# Mutating an antibody against bacterial thioredoxin

A tryptophan stood out on the target, bacterial thioredoxin, in a site it shared with isoleucines, lysines and a cysteine-bearing loop.

Target sequence: MSVSENKNINKDPNLTSKTLTTDLKSNKAINNKKQEKLPKLIDLGADKCIPCKMMKPILEELKASYAGKLDVEIIDVWENPKEGDKYGISIIPTQIFFDPEGKEFYRHEGFMSKEDILNTFKQKGMKLD

Starting antibody Fv: VH: EVQLVESGGGLVQPGGSLRLSCAASGFTYDDYWAHWVRQAPGKGLEWVASIYTDDGDTYYADSVKGRFTISADTSKNTAYLQMNSLRAEDTAVYYCAREDYDDVGYGSMAYWGQGTLVTVSS VL: DIQMTQSPSSLSASVGDRVTITCRASQSGLISAAWYQQKPGKAPKLLIYSNKYLASGVPSRFSGSRSGTDFTLTISSLQPEDFATYYCQQYAIYKPDDTTFGQGTKVEIK

Computed backbone of the complex, before any changes:
Amino acid sequence: MSVSENKNINKDPNLTSKTLTTDLKSNKAINNKKQEKLPKLIDLGADKCIPCKMMKPILEELKASYAGKLDVEIIDVWENPKEGDKYGISIIPTQIFFDPEGKEFYRHEGFMSKEDILNTFKQKGMKLD
Amino acid sequence: EVQLVESGGGLVQPGGSLRLSCAASGFTYDDYWAHWVRQAPGKGLEWVASIYTDDGDTYYADSVKGRFTISADTSKNTAYLQMNSLRAEDTAVYYCAREDYDDVGYGSMAYWGQGTLVTVSS
Amino acid sequence: DIQMTQSPSSLSASVGDRVTITCRASQSGLISAAWYQQKPGKAPKLLIYSNKYLASGVPSRFSGSRSGTDFTLTISSLQPEDFATYYCQQYAIYKPDDTTFGQGTKVEIK
């Protein structure tokens, strides 16, 4: 067969190689299909919470510095109270750590330094450098 | 050493006004929450008002809305409670309070003054 | 607003007894509790914050816990200086103007 190209399933060349552009057009599907999830950090906080404000620059720095290596999500529980209920938190800020399979492996309550955040992933065997 | 000292309490007639002050010392944060909590004789604690000094937003218990005003002068490390249209049920010891911001402390009141008595009586 | 129902309203106990005081919140959600001790003529003193964290200088015989809408203060071995009234406070971490205190529990030492 030369199918690679079962008209779209395959492969191949039509797939076509393709290449960067072909990869981009199928990126979402390929990424979804073979995408290895990143480790994830969720921080739940609010604007008028003093230790939450101290977390914000750390989280933005992590988000920028580890783009493509760590998924960083910042949730404001005053804007999204149901998200706080979903994660079962009772104080802010709270950091919740997920492995690439989406399983929570650690959480921390209160201010947490960038160094401690990175070490937490490292101690679980995740290299983010 | 952290201290909070209230002043300005006293005897006042119904409909009258008082201004309470809370002088703070020993705190290291520039932005903070300041709270007023009152306790009527023989009764429990009742939150009255709060201010967040970074944006000046204020919050009041329903029982005092429209009559009381909380404010802060951060250059003097002092919070105030202006109490207008006072009623007999406002009779209480008034405490000022602040949170501790080490790493976990939003919402709890770690530091308290010794209180100032307000008596509203004809 | 969230109400805190504190029980018992009073209790008598002997030195060395384990004492448990409970506050029940009227609804669940993003709430945390603090516990205070108050002696006659004095300001309240923070004992426990964020459900379970011991405030600085507070003896380790004091502890706090949460299960659902139930918040508990425990004194593992009551001492003579623990004669006081105890208050819980709820605070909603999503609403800065939603904080209430329980009605208090007076602990008397036999």
């Amino acid at each position: 067969m030369s199918v690679s190209e079962n008209k779209n399933i395959n492969k191949d060349p039509n797939l076509t190689s393709k290449t960067l552009t072909t990869d981009l057009k199928s990126n979402k599907a390929i990424n979804n299909k073979k995408q290895e999830k990143l480790p994830k950090l969720i921080d739940l906080g609010a604007d008028k919470c003093i230790p939450c404000k101290m977390m914000k620059p750390i989280l933005e720095e992590l988000k920028a510095s580890y783009a493509g290596k760590l998924d960083v999500e910042i949730i404001d529980v005053w804007e999204n109270p149901k998200e706080g209920d979903k994660y079962g938190i009772s104080i802010i800020p709270t950091q919740i750590f997920f492995d690439p399979e989406g399983k929570e492996f650690y959480r921390h309550e209160g201010f947490m330094s960038k160094e401690d955040i990175l070490n937490t992933f490292k101690q679980k065997g995740m290299k983010l450098d | 050493e952290v201290q909070l000292v209230e002043s300005g309490g006293g005897l006042v007639q119904p409909g009258g006004s008082l201004r309470l002050s809370c002088a703070a010392s020993g705190f290291t944060y520039d932005d903070y929450w300041a709270h007023w909590v009152r306790q009527a004789p023989g009764k429990g604690l009742e939150w009255v008002a709060s201010i967040y000094t970074d944006d000046g937003d204020t919050y009041y218990a329903d029982s005092v809305k429209g009559r009381f005003t909380i404010s802060a002068d951060t250059s003097k490390n002092t919070a105030y409670l202006q109490m207008n249209s006072l009623r007999a049920e406002d009779t209480a010891v008034y405490y000022c309070a602040r949170e501790d911001y080490d790493d976990v402390g939003y919402g709890s009141m770690a530091y308290w003054g010794q209180g100032t008595l307000v008596t509203v009586s004809s | 607003d969230i109400q805190m129902t504190q029980s018992p309203s009073s209790l008598s106990a002997s030195v060395g007894d384990r004492v448990t005081i409970t506050c029940r919140a009227s609804q669940s959600g993003l709430i945390s509790a603090a516990w205070y001790q108050q002696k006659p003529g004095k300001a309240p003193k923070l004992l426990i914050y964020s459900n379970k964290y011991l405030a600085s200088g507070v003896p380790s015989r004091f502890s706090g816990s949460r299960s659902g809408t139930d918040f508990t203060l425990t004194i593992s071995s009551l001492q003579p200086e623990d004669f006081a009234t105890y208050y819980c406070q709820q605070y909603a971490i999503y609403k800065p103007d939603d904080t209430t205190f329980g009605q208090g529990t007076k602990v008397e030492i036999k």

Nothing was measured experimentally; all structures and binding effects were computed predictions. Residues were numbered sequentially along each chain. Each mutant was built on the current lead, initially the starting design, and only predicted improvements were carried forward.

## Heavy-chain p.Trp33Thr and light-chain p.Ser32Tyr

Heavy-chain Trp33 lay against target Lys48 and Trp78 and hydrogen-bonded to the Lys48 backbone, while light-chain Ser32 bonded to the target's Ser90 backbone. In predicted binding, substituting threonine and tyrosine, respectively, was a large step backward. No reliable pose emerged. Lost aromatic packing or crowding by tyrosine may have been responsible, but neither mutation was tested alone.

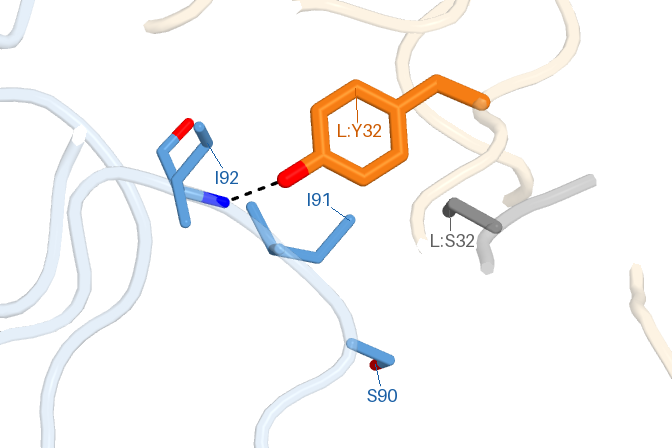
Light-chain p.Ser32Tyr beside target Ser90, Ile91 and Ile92, with the old side chain gray, the new one orange and target residues blue. Here and below, any dashes link polar atoms that lie close in one sampled model; only those that persist from model to model count as bonds in the text.

## Heavy-chain p.Val104Arg and light-chain p.Gly29Lys

Heavy-chain Val104 grazed target Ile91, Glu109 and Gly110, and light-chain Gly29 grazed target Asp85. With arginine and lysine there, modelled association seemed to improve, and this mutant became the current lead. Lys29 formed a salt bridge with Asp85, Arg104 made only light contact, and heavy-chain Tyr59 gained a hydrogen bond to target Lys48. Positive charge near target acids may have helped through either mutation.

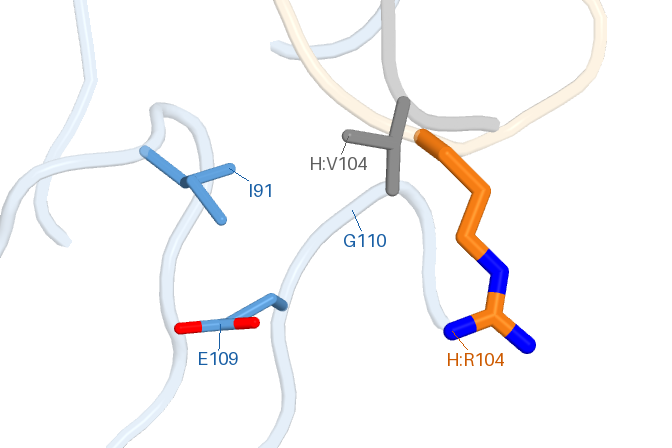
Heavy-chain p.Val104Arg beside target Ile91, Glu109 and Gly110.

## Heavy-chain p.Asp54Leu

Asp54 formed a salt bridge with target Lys53. Computed against the current lead, leucine came out flat for binding. It scarcely reached Lys53, suggesting that the bridge was dispensable.

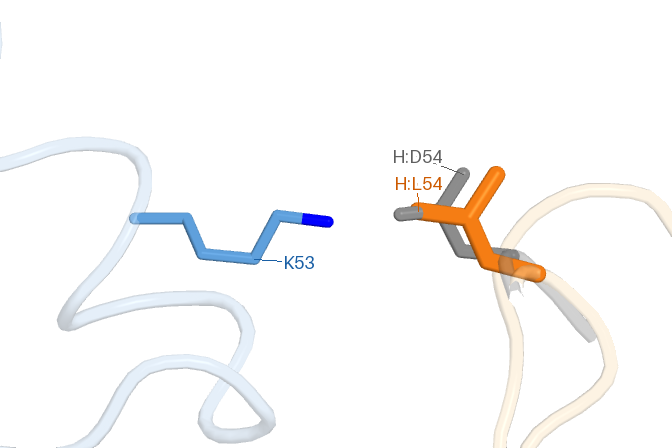
Heavy-chain p.Asp54Leu beside target Lys53.

## Light-chain p.Tyr53Lys

Tyr53 hydrogen-bonded to target Glu109. For predicted binding, lysine was a step backward. It bonded to the Glu109 backbone without forming a salt bridge, and light-chain Asn51 lost its bond to target Ser90. The tyrosine ring may have kept these neighbors aligned.

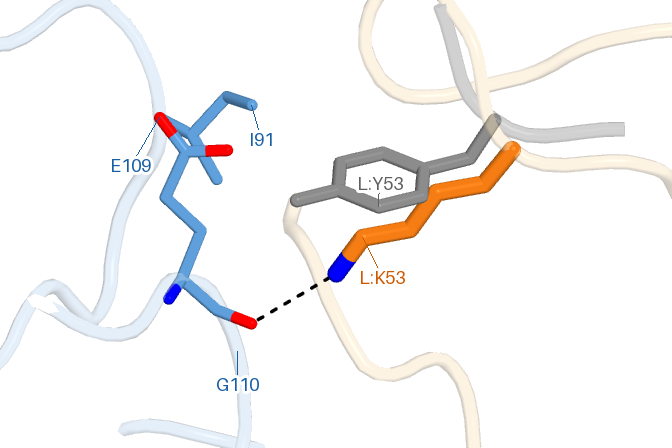
Light-chain p.Tyr53Lys beside target Ile91, Glu109 and Gly110.

## Heavy-chain p.Tyr101Phe and light-chain p.Tyr53Arg

Heavy-chain Tyr101 rested on target Ile50, and light-chain Tyr53 bonded to target Glu109. With phenylalanine and arginine, respectively, modelled association seemed to deteriorate sharply. Phe101 kept Ile50 and added target Met54. Arg53, like lysine, bonded to the Glu109 backbone, and the light-chain Asn51 bond vanished again. This repetition cast suspicion on position 53 without clearing Phe101.

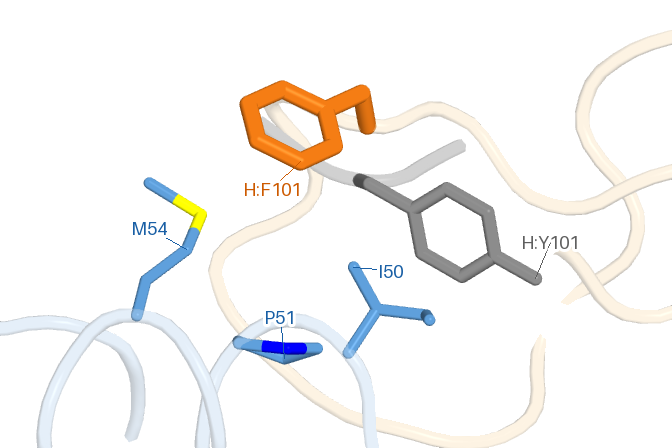
Heavy-chain p.Tyr101Phe beside target Ile50, Pro51 and Met54.

## Light-chain p.Tyr94Asp

Tyr94 lay against target Val77, Trp78 and Pro81. The computed outcome for aspartate was positive for binding, making this mutant the current lead. Asp94 kept Val77 and Pro81, lost Trp78 and added nothing, so the contacts did not explain the gain.

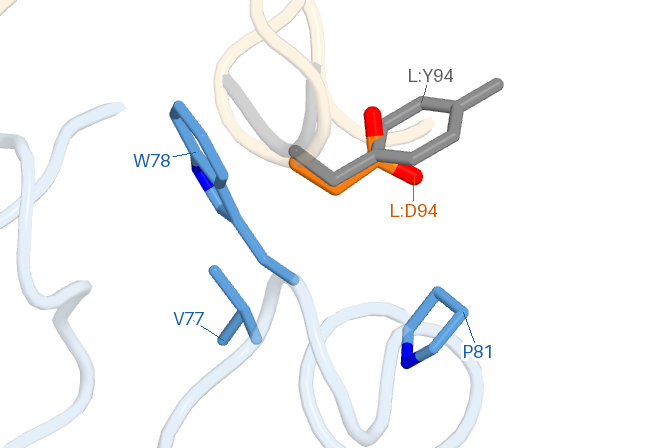
Light-chain p.Tyr94Asp beside target Val77, Trp78 and Pro81.

## Heavy-chain p.Asp54Asn

Asp54 still paired with target Lys53. In predicted binding, its neutral counterpart asparagine was neither a gain nor a loss. The bridge faded to a glancing contact. Exposed ion pairs often barely repay the cost of shedding water, which may have applied here.

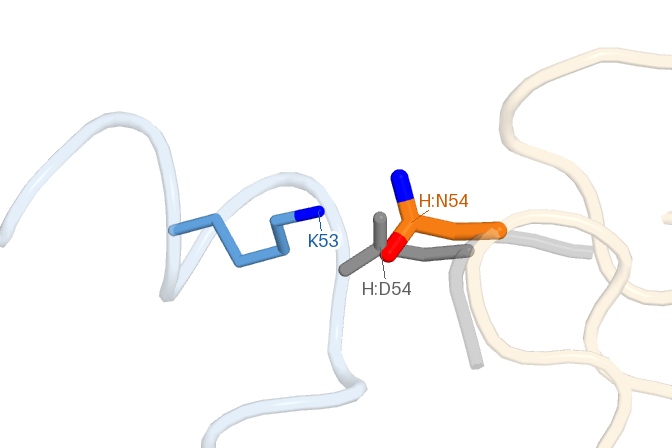
Heavy-chain p.Asp54Asn beside target Lys53.

## Heavy-chain p.Asp31Ser

Asp31 also formed a salt bridge with target Lys53. With serine, modelled association seemed to hold. Ser31 only brushed target Ile50, so this bridge too appeared expendable.

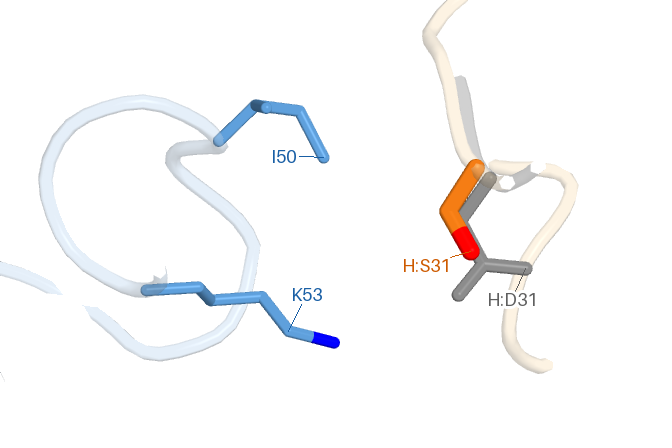
Heavy-chain p.Asp31Ser beside target Ile50 and Lys53.

## Light-chain p.Lys95Arg

Lys95 made slight contact with target Trp78. Computed against the current lead, arginine left binding level. It kept the same charge and marginal contact, probably presenting little that was new.

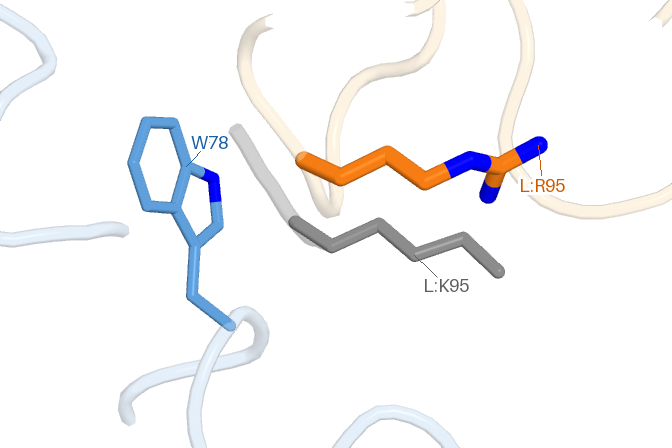
Light-chain p.Lys95Arg beside target Trp78.

## Heavy-chain p.Gly105Ser

Gly105, in CDR-H3, skimmed target Pro51, Ile91, Ile92 and Gly110. In predicted binding, serine was an improvement, and it joined the current lead. Its contacts remained light, with target Pro93 replacing Gly110, while heavy-chain Tyr101 gained packing against Pro51. Being less flexible than glycine, serine may have steadied the loop.

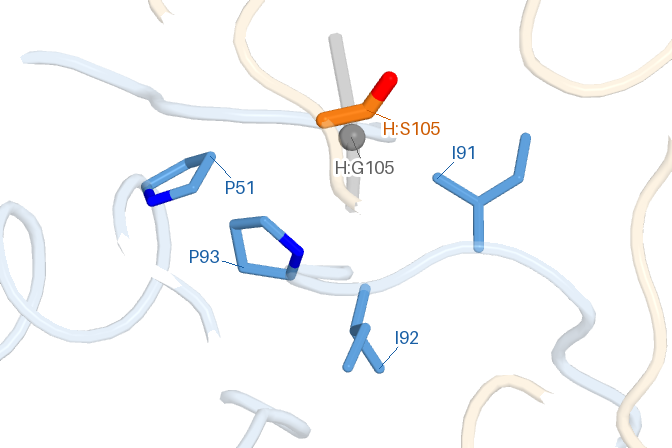
Heavy-chain p.Gly105Ser beside target Pro51, Ile91, Ile92 and Pro93.

## Heavy-chain p.Arg104Lys and light-chain p.Lys29Gly

By now heavy-chain Arg104 rested on target Gly110 and Phe111, bonding backbone to backbone with the latter, while light-chain Lys29 paired with target Asp85. With lysine at 104 and glycine restored at 29, modelled association seemed to hold. Lys104 preserved the Phe111 contacts, but the Asp85 bridge disappeared. Position 104 may therefore have mattered more in the earlier gain, though no mutant isolated it.

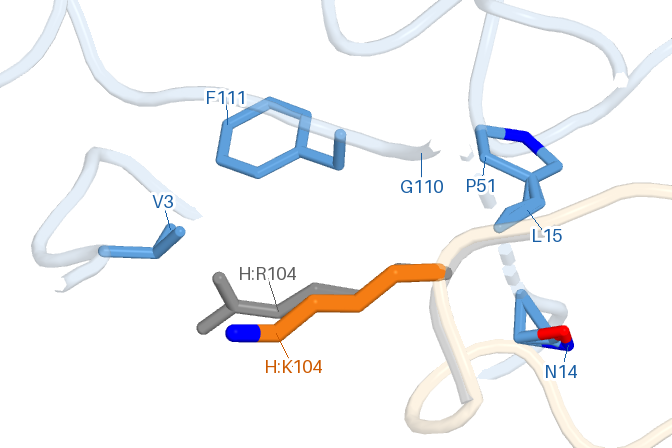
Heavy-chain p.Arg104Lys near target Pro51, Gly110 and Phe111, with the old binder overlaid on the new pose.

## Heavy-chain p.Asp54Glu

Asp54, the partner of target Lys53, was lengthened to glutamate. The computed outcome was flat for binding. The salt bridge survived, but keeping it apparently mattered as little as losing it.

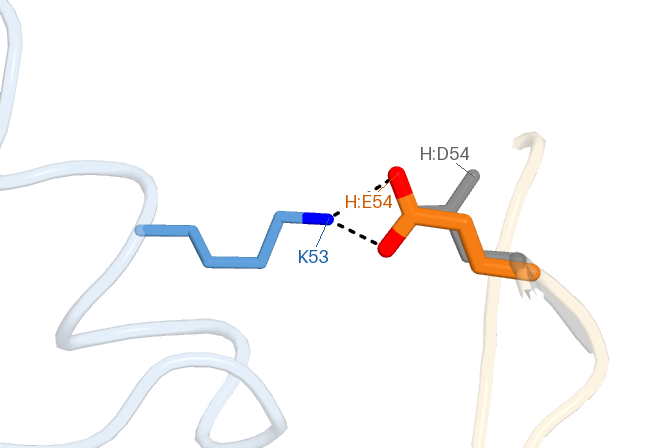
Heavy-chain p.Asp54Glu beside target Lys53.

## Light-chain p.Ser50Met

Ser50 sat against target Ile91. In predicted binding, methionine was a setback. It additionally reached target Glu109, but hydrogen bonds were lost between heavy-chain Tyr106 and target Ile92 and between light-chain Ser32 and target Ser90, as was the bridge to target Asp85. Its bulk probably displaced neighboring contacts.

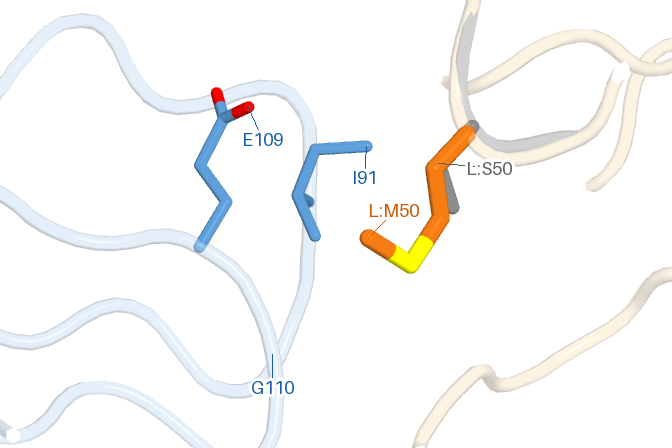
Light-chain p.Ser50Met near target Ile91, Glu109 and Gly110, with the old binder overlaid on the new pose.

## Heavy-chain p.Tyr59Phe

Tyr59 hydrogen-bonded to target Lys48. With phenylalanine, which lacks the hydroxyl, modelled association seemed unchanged. Phe59 made no lasting target contact; heavy-chain Asp55 and Asp57 probably satisfied Lys48 well enough.

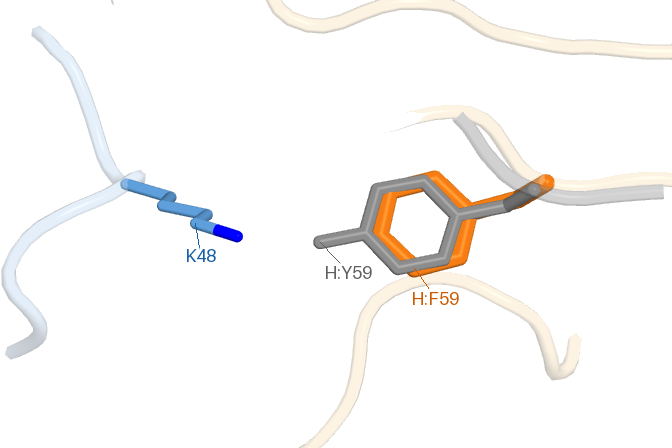
Heavy-chain p.Tyr59Phe beside target Lys48.

## Heavy-chain p.Tyr59His

Tyr59, still bonded to target Lys48, was next replaced by histidine. Computed against the current lead, binding came out level. His59 also lost steady contact and nearby packing shifted, again suggesting that the bond was optional.

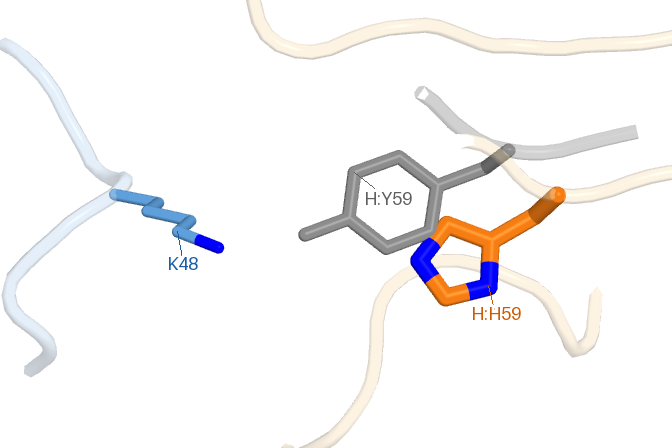
Heavy-chain p.Tyr59His beside target Lys48.

## Light-chain p.Ser50Leu

Ser50, nestled against target Ile91, was changed to leucine. For predicted binding, this was a large step backward. Leucine still met Ile91, but heavy-chain Tyr106 again lost its backbone bond to target Ile92, and heavy-chain Tyr101 left target Pro51. A branched side chain may have been harder to accommodate than flexible methionine.

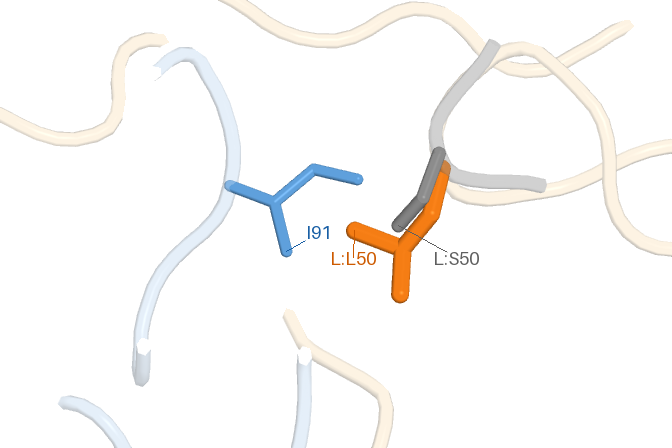
Light-chain p.Ser50Leu beside target Ile91.

## Heavy-chain p.Tyr32Gln

Tyr32 only brushed target Ile50. With glutamine, modelled association seemed to hold. Gln32 had no persistent target contact, consistent with a peripheral position.

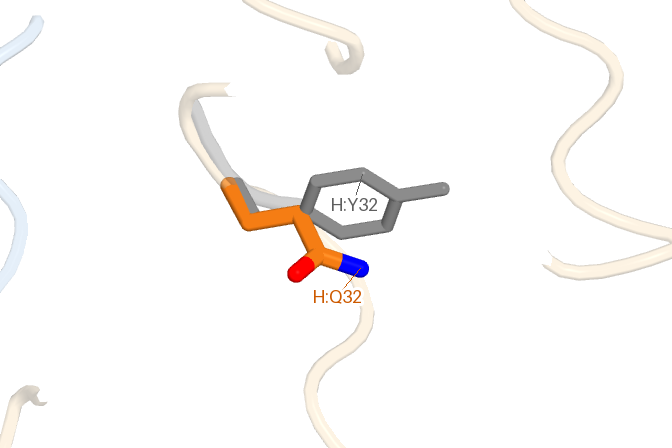
Heavy-chain p.Tyr32Gln, with the old binder overlaid on the new pose.

## The final design and what the target favored

The best design carried heavy-chain p.Val104Arg and p.Gly105Ser with light-chain p.Gly29Lys and p.Tyr94Asp. It was predicted to bind far better than the start, with a confidently modelled interface.

Final sequence: VH: EVQLVESGGGLVQPGGSLRLSCAASGFTYDDYWAHWVRQAPGKGLEWVASIYTDDGDTYYADSVKGRFTISADTSKNTAYLQMNSLRAEDTAVYYCAREDYDDRSYGSMAYWGQGTLVTVSS VL: DIQMTQSPSSLSASVGDRVTITCRASQSKLISAAWYQQKPGKAPKLLIYSNKYLASGVPSRFSGSRSGTDFTLTISSLQPEDFATYYCQQYAIDKPDDTTFGQGTKVEIK

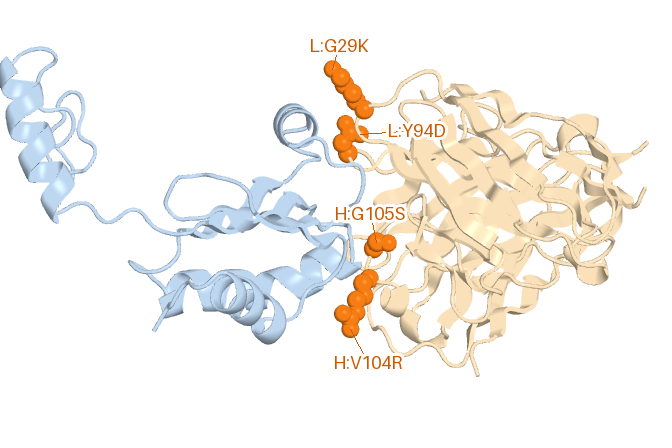
The final complex, with the target pale blue, the binder pale orange and side chains that differ from the start as orange spheres.

The predictions favored a close fit along target Ser90 to Ile92, supplied by hydrophobic heavy-chain Tyr106 and light-chain Ile93 and by small, polar light-chain Ser32, Ser50 and Asn51. Aromatic heavy-chain Trp33, Tyr52 and Tyr101 covered target Lys48, Ile50 and Pro51, with heavy-chain acids pairing with Lys48. Target Trp78 met heavy-chain Tyr106 and light-chain Ile93 and Pro96. Many of these roles rested on modelled contacts alone.

In the heavy chain, the predictions favored a long, basic residue at 104 and serine over glycine at 105, while 31, 32, 54 and 59 tolerated the changes tried. In the light chain, they favored aspartate over tyrosine at 94 and keeping tyrosine at 53, while Lys29 appeared optional. They argued against bulk at light-chain 50, positive charge at light-chain 53, and shrinking heavy-chain Trp33 while enlarging light-chain Ser32.